# Minibinder variants against a Clostridium DUF3658 domain-containing protein

Target sequence: MKTVEECYYDDLILEKVPIENRRIVRVVGEFIGMNKPCLREWFVIWRIKQLATMGLVEIENRCNDRYMLNNIRKIVKINYKKLSKY

Starting binder sequence: SLQHMARVDKEMEELWDDAYTLVFDVSGNRDQIAAMGGKGGEAAKKKKQIKKDLKELKATIKRLEKVAGQNPVSQRSLMNIPFIKRKYKQLQ

The target is a DUF3658 domain-containing protein from Clostridium, and the sequence shown may be a single domain of it. The binder is a helical minibinder of 92 residues. All structures here are predictions, and every change in binding is a computational model's assessment of them, with nothing measured.

The site combines hydrophobic side chains on the target's helices (V25, M68 and L69) with charged ones (R26 and E41 in helices, and R23, R40 and R66 in loops). The starting binder meets it mainly through helix 1. Binder Y20 and F24 lie against target E41 and M68, while acidic residues pair with the arginines: binder E13 and D17 with target R26, D17 also with target R23, and D31 with target R40. Binder D25, along with D53 and E56 on helix 2, pairs with target R66.

Each step mutates the incumbent, meaning the best binder so far.

## Step 1: D18E + D53E

D18E + D53E is predicted to impair binding severely. In the starting binder, D18 on helix 1 only grazes target R23 and L69, and D53 on helix 2 forms a salt bridge with target R66. Both mutations keep the charge and add a methylene group. The variant cannot be placed reliably on the target, so there are no new contacts to explain the result, and neither mutation can be singled out. The starting design remains the incumbent.

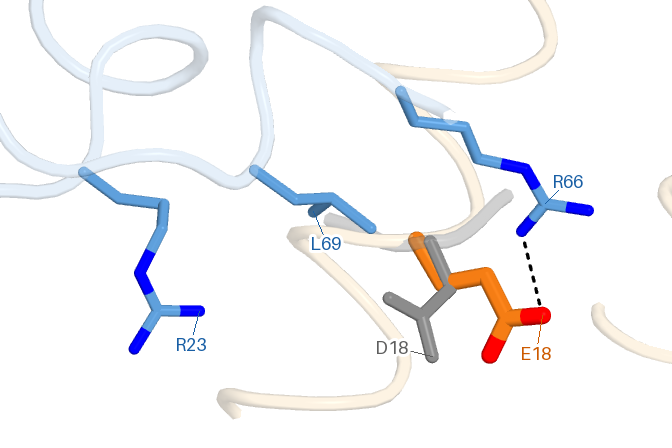
D18E near target R23, R66 and L69, with the old side chain in gray, the new one in orange and target residues in blue. Only one of the repeated predictions is pictured each time, with dashes for its possible hydrogen bonds; the text follows the consensus of the predictions, so the two can differ.

## Step 2: E13D

Predicted affinity increases with E13D. On binder helix 1, E13 both rests against target R26 and forms a salt bridge with it, whereas the shorter D13 keeps only the salt bridge. The pose shifts: binder F24 gains contact with target G29 and I32, binder R76 meets target E30, and binder D17 loses its salt bridge to target R26. The benefit may come from this reseating more than from the aspartate itself. E13D is carried forward.

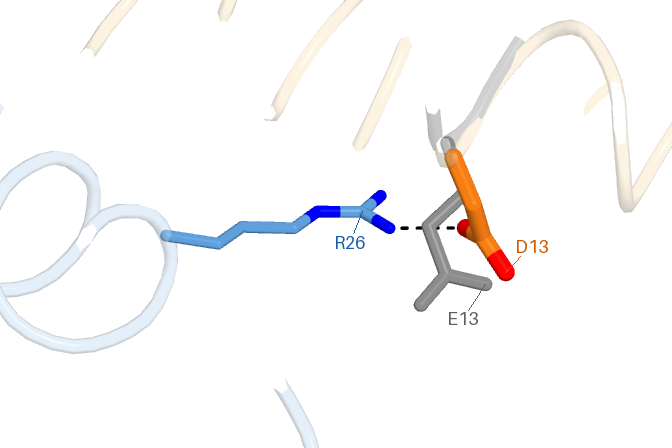
E13D beside target R26, with the old binder laid onto the new pose.

## Step 3: D25N

D25N is disfavored by the calculation. The salt bridge from D25 on binder helix 1 to target R66 becomes a hydrogen bond from N25. Because the two side chains are nearly the same size, the likely cost is the loss of a negative charge beside the arginine. The incumbent keeps D25.

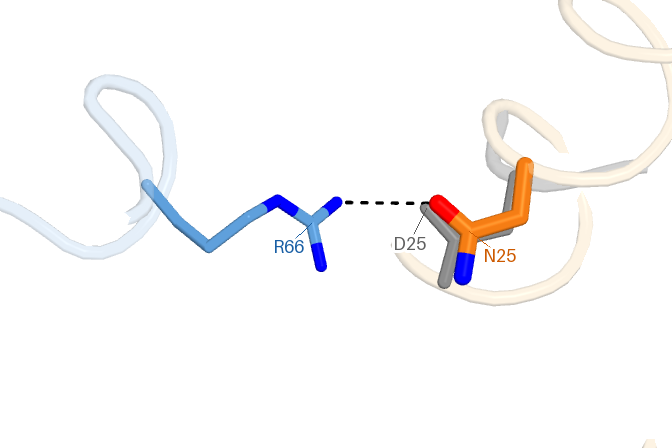
D25N beside target R66.

## Step 4: D13N + K87F

With D13N + K87F, predicted binding is stronger. Binder position 13 trades its salt bridge with target R26 for a hydrogen bond. On helix 3, K87 makes only glancing contact with target P37, but F87 settles against target I32 and G33. Binder R86 also gains a hydrogen bond to the backbone of target G33, although binder D31 comes close to the like-charged target E41.

Covering a nonpolar patch with a phenyl ring is a plausible source of the gain, but the mutations are not tested separately. Both enter the incumbent.

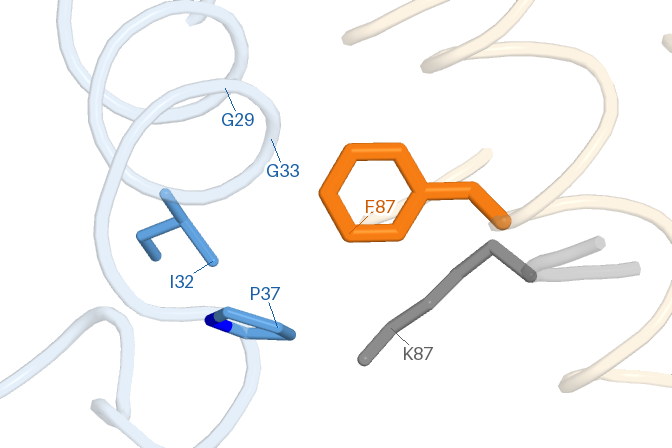
K87F with target G29, I32, G33 and P37.

## Step 5: T21K

Predicted affinity decreases with T21K. In the incumbent, T21 on helix 1 lightly brushes target V25, R66 and L69. The longer lysine lies against target L69 but brings a positive charge close to target R66, and that repulsion probably outweighs the added packing. T21 stays.

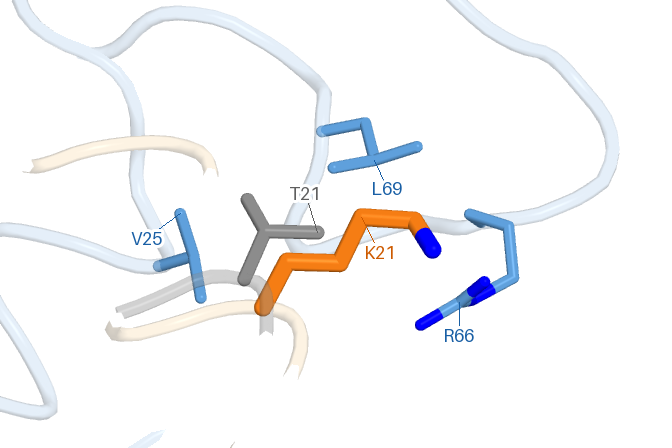
T21K with target V25, R66 and L69.

## Step 6: Y20T

Y20T makes predicted binding much weaker. The incumbent's Y20, on helix 1, spreads across target V25, R26, G29 and E30. In the variant, the binder adopts a different pose, with T20 only just reaching target W42. Glycine leaves an open patch on a helix that a broad ring can cover, and threonine is probably too small to do this over target G29. The mutation is dropped.

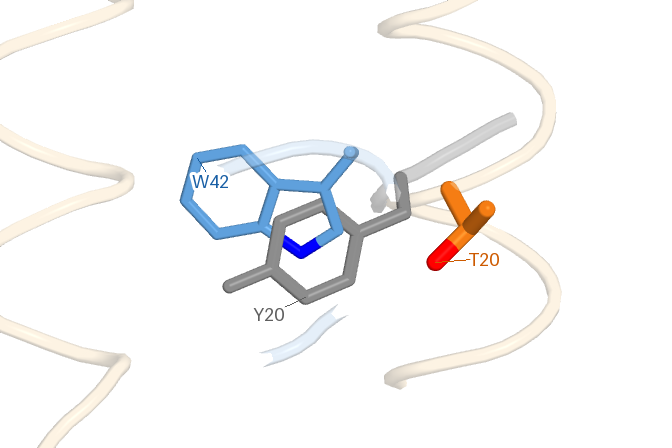
Y20T and target W42, with the old binder laid onto the new pose.

## Step 7: Y20K

The calculation strongly disfavors Y20K. The tyrosine's contacts with target V25, R26, G29 and E30 give way to a complex too uncertain to interpret. Lysine has length but no flat face, and it would bring a positive charge near target R26, either of which could contribute. The binder retains Y20.

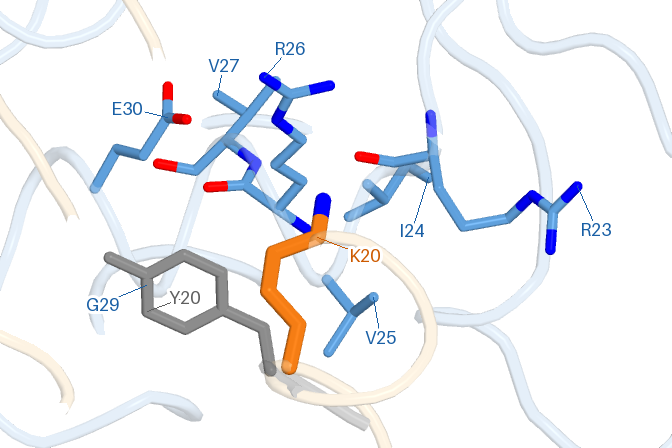
Y20K near target V25, R26, G29 and E30, with the variant laid onto the earlier design's pose.

## Step 8: R76W

Predicted affinity is lower with R76W. On binder helix 3, R76 forms a salt bridge with target E30. Tryptophan instead lies against target R26 and E30 and donates a hydrogen bond to that glutamate, while binder M79 gains contact with target M34. The extra packing apparently does not repay the lost charge pair, so R76 is kept.

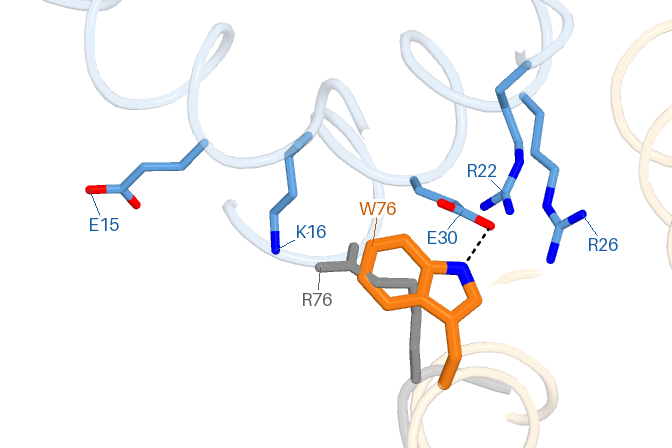
R76W with nearby target residues, including R22, R26 and E30.

## Step 9: F24H

F24H leaves predicted binding about the same. F24, on binder helix 1, contacts target V25, V28, G29, I32, E41 and M68. Histidine keeps the packing with target V25, E41 and M68 and adds a hydrogen bond to the glutamate. Elsewhere, binder D17 regains its salt bridge with target R26, and binder D31 is no longer close to target E41. These polar gains may balance the lost nonpolar contact. The incumbent keeps F24.

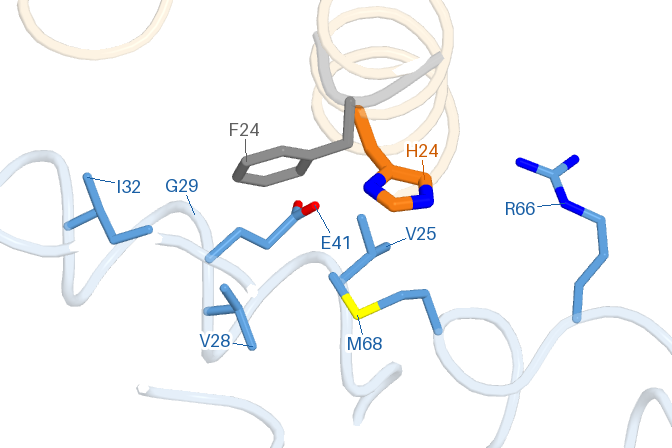
F24H among target V25, V28, G29, I32, E41 and M68.

## Step 10: F24W

Predicted affinity decreases sharply with F24W. The binder takes a different pose, in which W24 lies against target E41, W42 and I45 and no longer against target V25, V28, G29, I32 or M68. This suggests that the indole is too bulky for the space that accepts phenylalanine or histidine. The mutation is not kept.

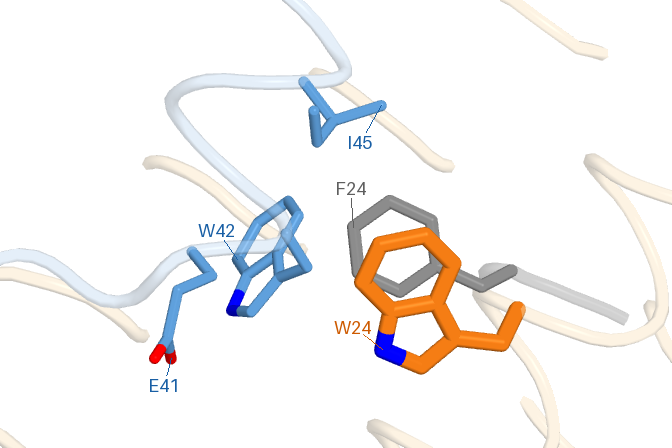
F24W with target E41, W42 and I45, showing the old binder laid onto the new pose.

## Step 11: Y20H + F83N

Y20H + F83N is predicted to impair binding greatly. Of the tyrosine's partners, binder H20 retains only target V25. On helix 3, F83 covers target G33 and M34, whereas N83 finds no consistent partner.

The pose shifts, and binder D17 gains packing with target V25 and R26 and a salt bridge to the latter. Meanwhile binder W16 leaves target R26, and binder R76 and N80 lose their interactions with target E30. Shrinking both aromatic side chains may loosen both helices, though the share due to each is unknown. Neither mutation is carried forward.

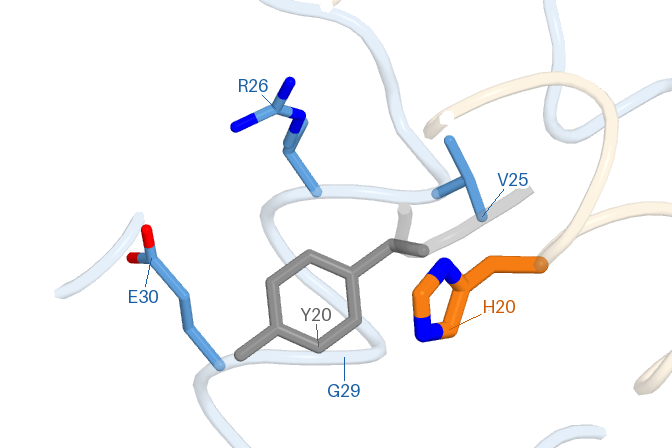
Y20H with target V25, R26, G29 and E30.

## Step 12: T21N + N80H

Predicted binding is far weaker for T21N + N80H. Like the threonine, binder N21 only skims target V25, R66 and L69, and on helix 3 H80 rests against target E30 as N80 does. Contact is lost between binder Y20 and target E30, and between binder F87 and target G33. On the other hand, binder M79 reaches target M34, and binder D31 is no longer near target E41. These modest changes do not explain so large a drop. The incumbent stands.

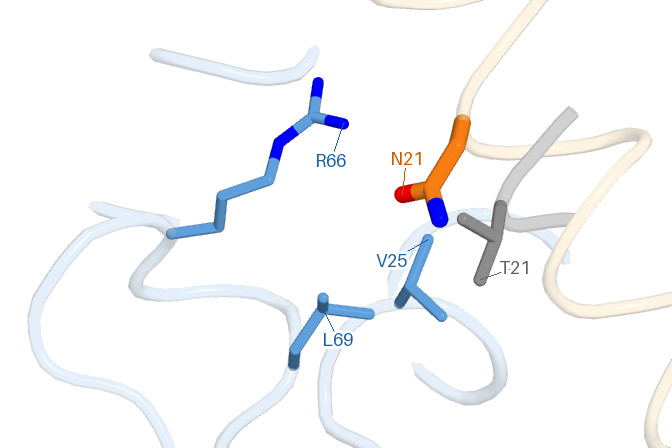
T21N with target V25, R66 and L69.

## Step 13: N80H

With N80H alone, predicted affinity is essentially unchanged. Histidine preserves the contact with target E30 and extends to target M34, with no evident benefit, so the binder keeps N80. The comparison implicates T21N in the loss at step 12, either alone or in combination with N80H. Binder position 21 thus seems more sensitive than its light contacts suggest.

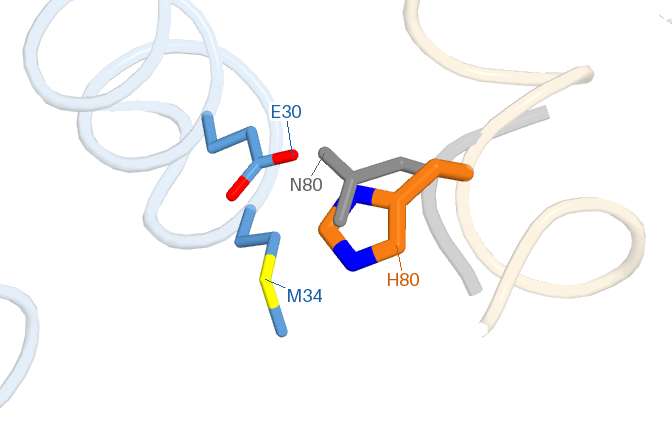
N80H with target E30 and M34.

## Step 14: F24V

F24V is heavily disfavored by the calculation. The binder's phenylalanine spans target V25, V28, G29, I32, E41 and M68, but with valine the model finds no dependable arrangement of the complex. A short, branched side chain probably cannot reach across this surface, and valine is also less suited to a helix. F24 remains.

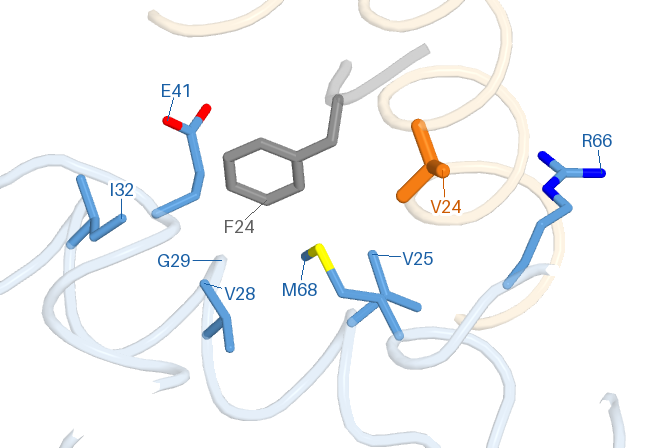
F24V with target V25, V28, G29, I32, E41 and M68.

## Step 15: F24I + F83T

Predicted affinity is much lower with F24I + F83T. Binder I24 still touches target V25, E41 and M68 but gives up target V28, G29 and I32. Binder T83 keeps target G33 and loses target M34. Each mutation replaces a flat ring with a smaller, beta-branched side chain, and the reduced coverage is a likely cause, although their effects cannot be separated. Both phenylalanines stay.

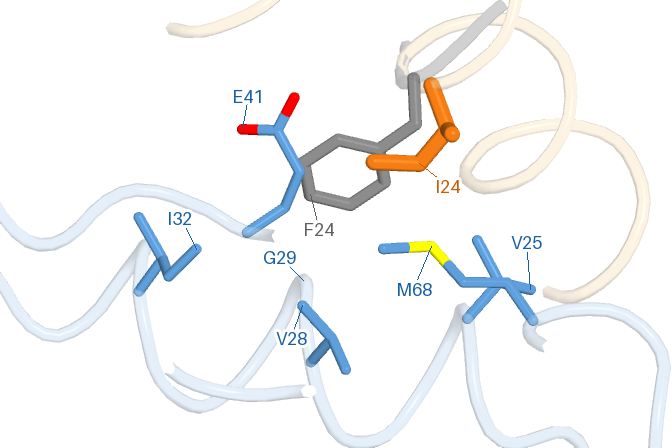
F24I with target V25, V28, G29, I32, E41 and M68.

## Step 16: W16A

W16A is predicted to improve binding. W16 on binder helix 1 leans on target R26, while A16 makes no lasting contact with the target. With the indole gone, binder N13 packs against target R26, and binder D17 against target V25 and R26. Some contact is lost, between binder Y20 and target V25 and E30, and between binder F24 and target I32.

One reading is that the bulky tryptophan keeps its polar neighbors from closing around the arginine. W16A joins the incumbent.

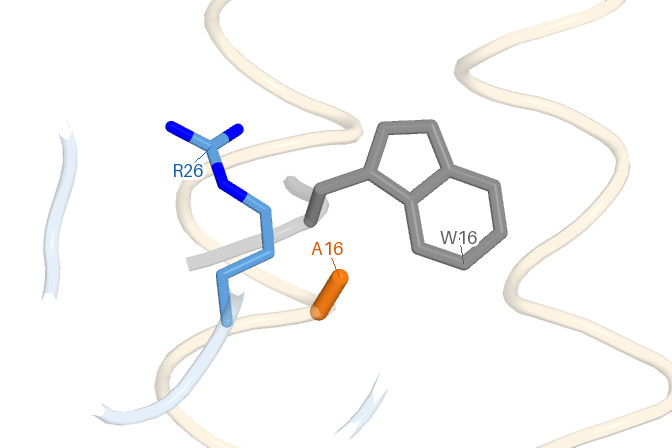
W16A beside target R26.

## Step 17: D17Q

D17Q weakens predicted binding. On binder helix 1, both side chains lie against target R23, V25 and R26, but the neutral glutamine cannot keep the salt bridge to target R26. Binder Y20 exchanges contact with target R26 for target E30, binder F24 regains target I32, and binder R76 loses its salt bridge with target E30. The lost charge pairs probably account for the decline, and D17 is retained.

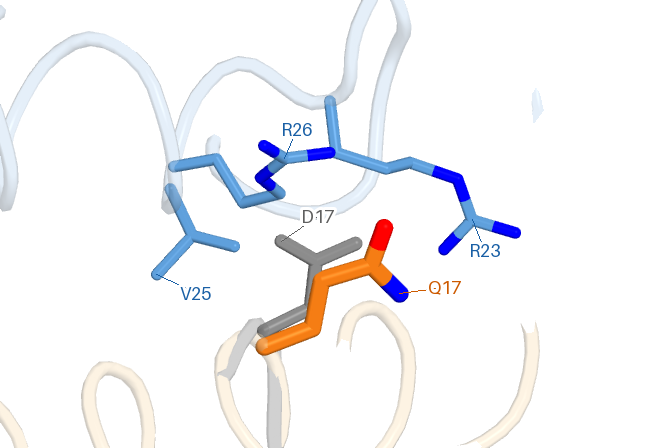
D17Q with target R23, V25 and R26.

## The final design

The best design overall comes from step 16. Relative to the start it carries E13N + W16A + K87F, with position 13 passing through aspartate on the way. Its predicted binding is far stronger than that of the starting design, and its interface is modelled with confidence.

Final binder sequence: SLQHMARVDKEMNELADDAYTLVFDVSGNRDQIAAMGGKGGEAAKKKKQIKKDLKELKATIKRLEKVAGQNPVSQRSLMNIPFIKRFYKQLQ

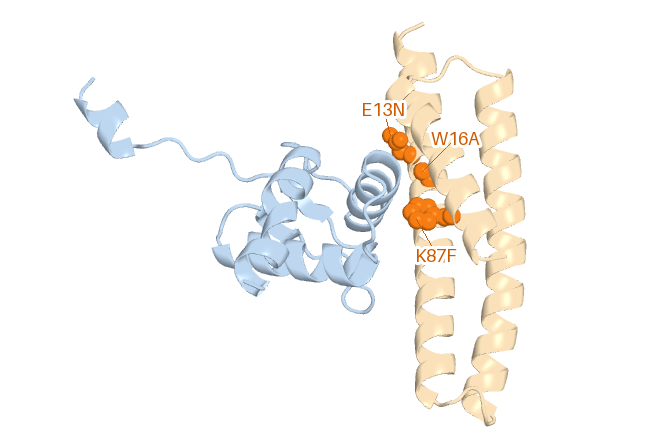
The whole final complex, with the target in pale blue, the binder in pale orange and the side chains that differ from the start as orange spheres.

## What this target wants from a binder

The predictions favor aromatic rings along the target helix that carries V25, G29 and G33. On binder helix 1, Y20 covers target R26 and G29, and neither threonine nor lysine replaces it. Position 24 appears to need a single flat ring: phenylalanine and histidine perform alike, while tryptophan and valine are strongly disfavored. On helix 3, F83 and F87 extend the coverage to target I32, G33 and M34, though the evidence for each comes from paired mutations.

Around this core, the calculation favors complementary charges. Binder D17 pairs with target R26, binder D25 with target R66, and binder R76 with target E30. The neutral replacement tried at each lowers predicted affinity, even when it offers a hydrogen bond or more packing. Binder D31 also pairs with target R40, but is untested. Near target R26, compact binder side chains are favored, with aspartate at position 13 (or asparagine, alongside K87F) and alanine at 16. Position 80 accepts asparagine or histidine.

The predictions argue against removing the core rings, neutralizing these salt bridges or placing tryptophan at binder position 16, 24 or 76. They also favor keeping binder T21, where lysine puts a positive charge beside target R66 and asparagine appears costly as well.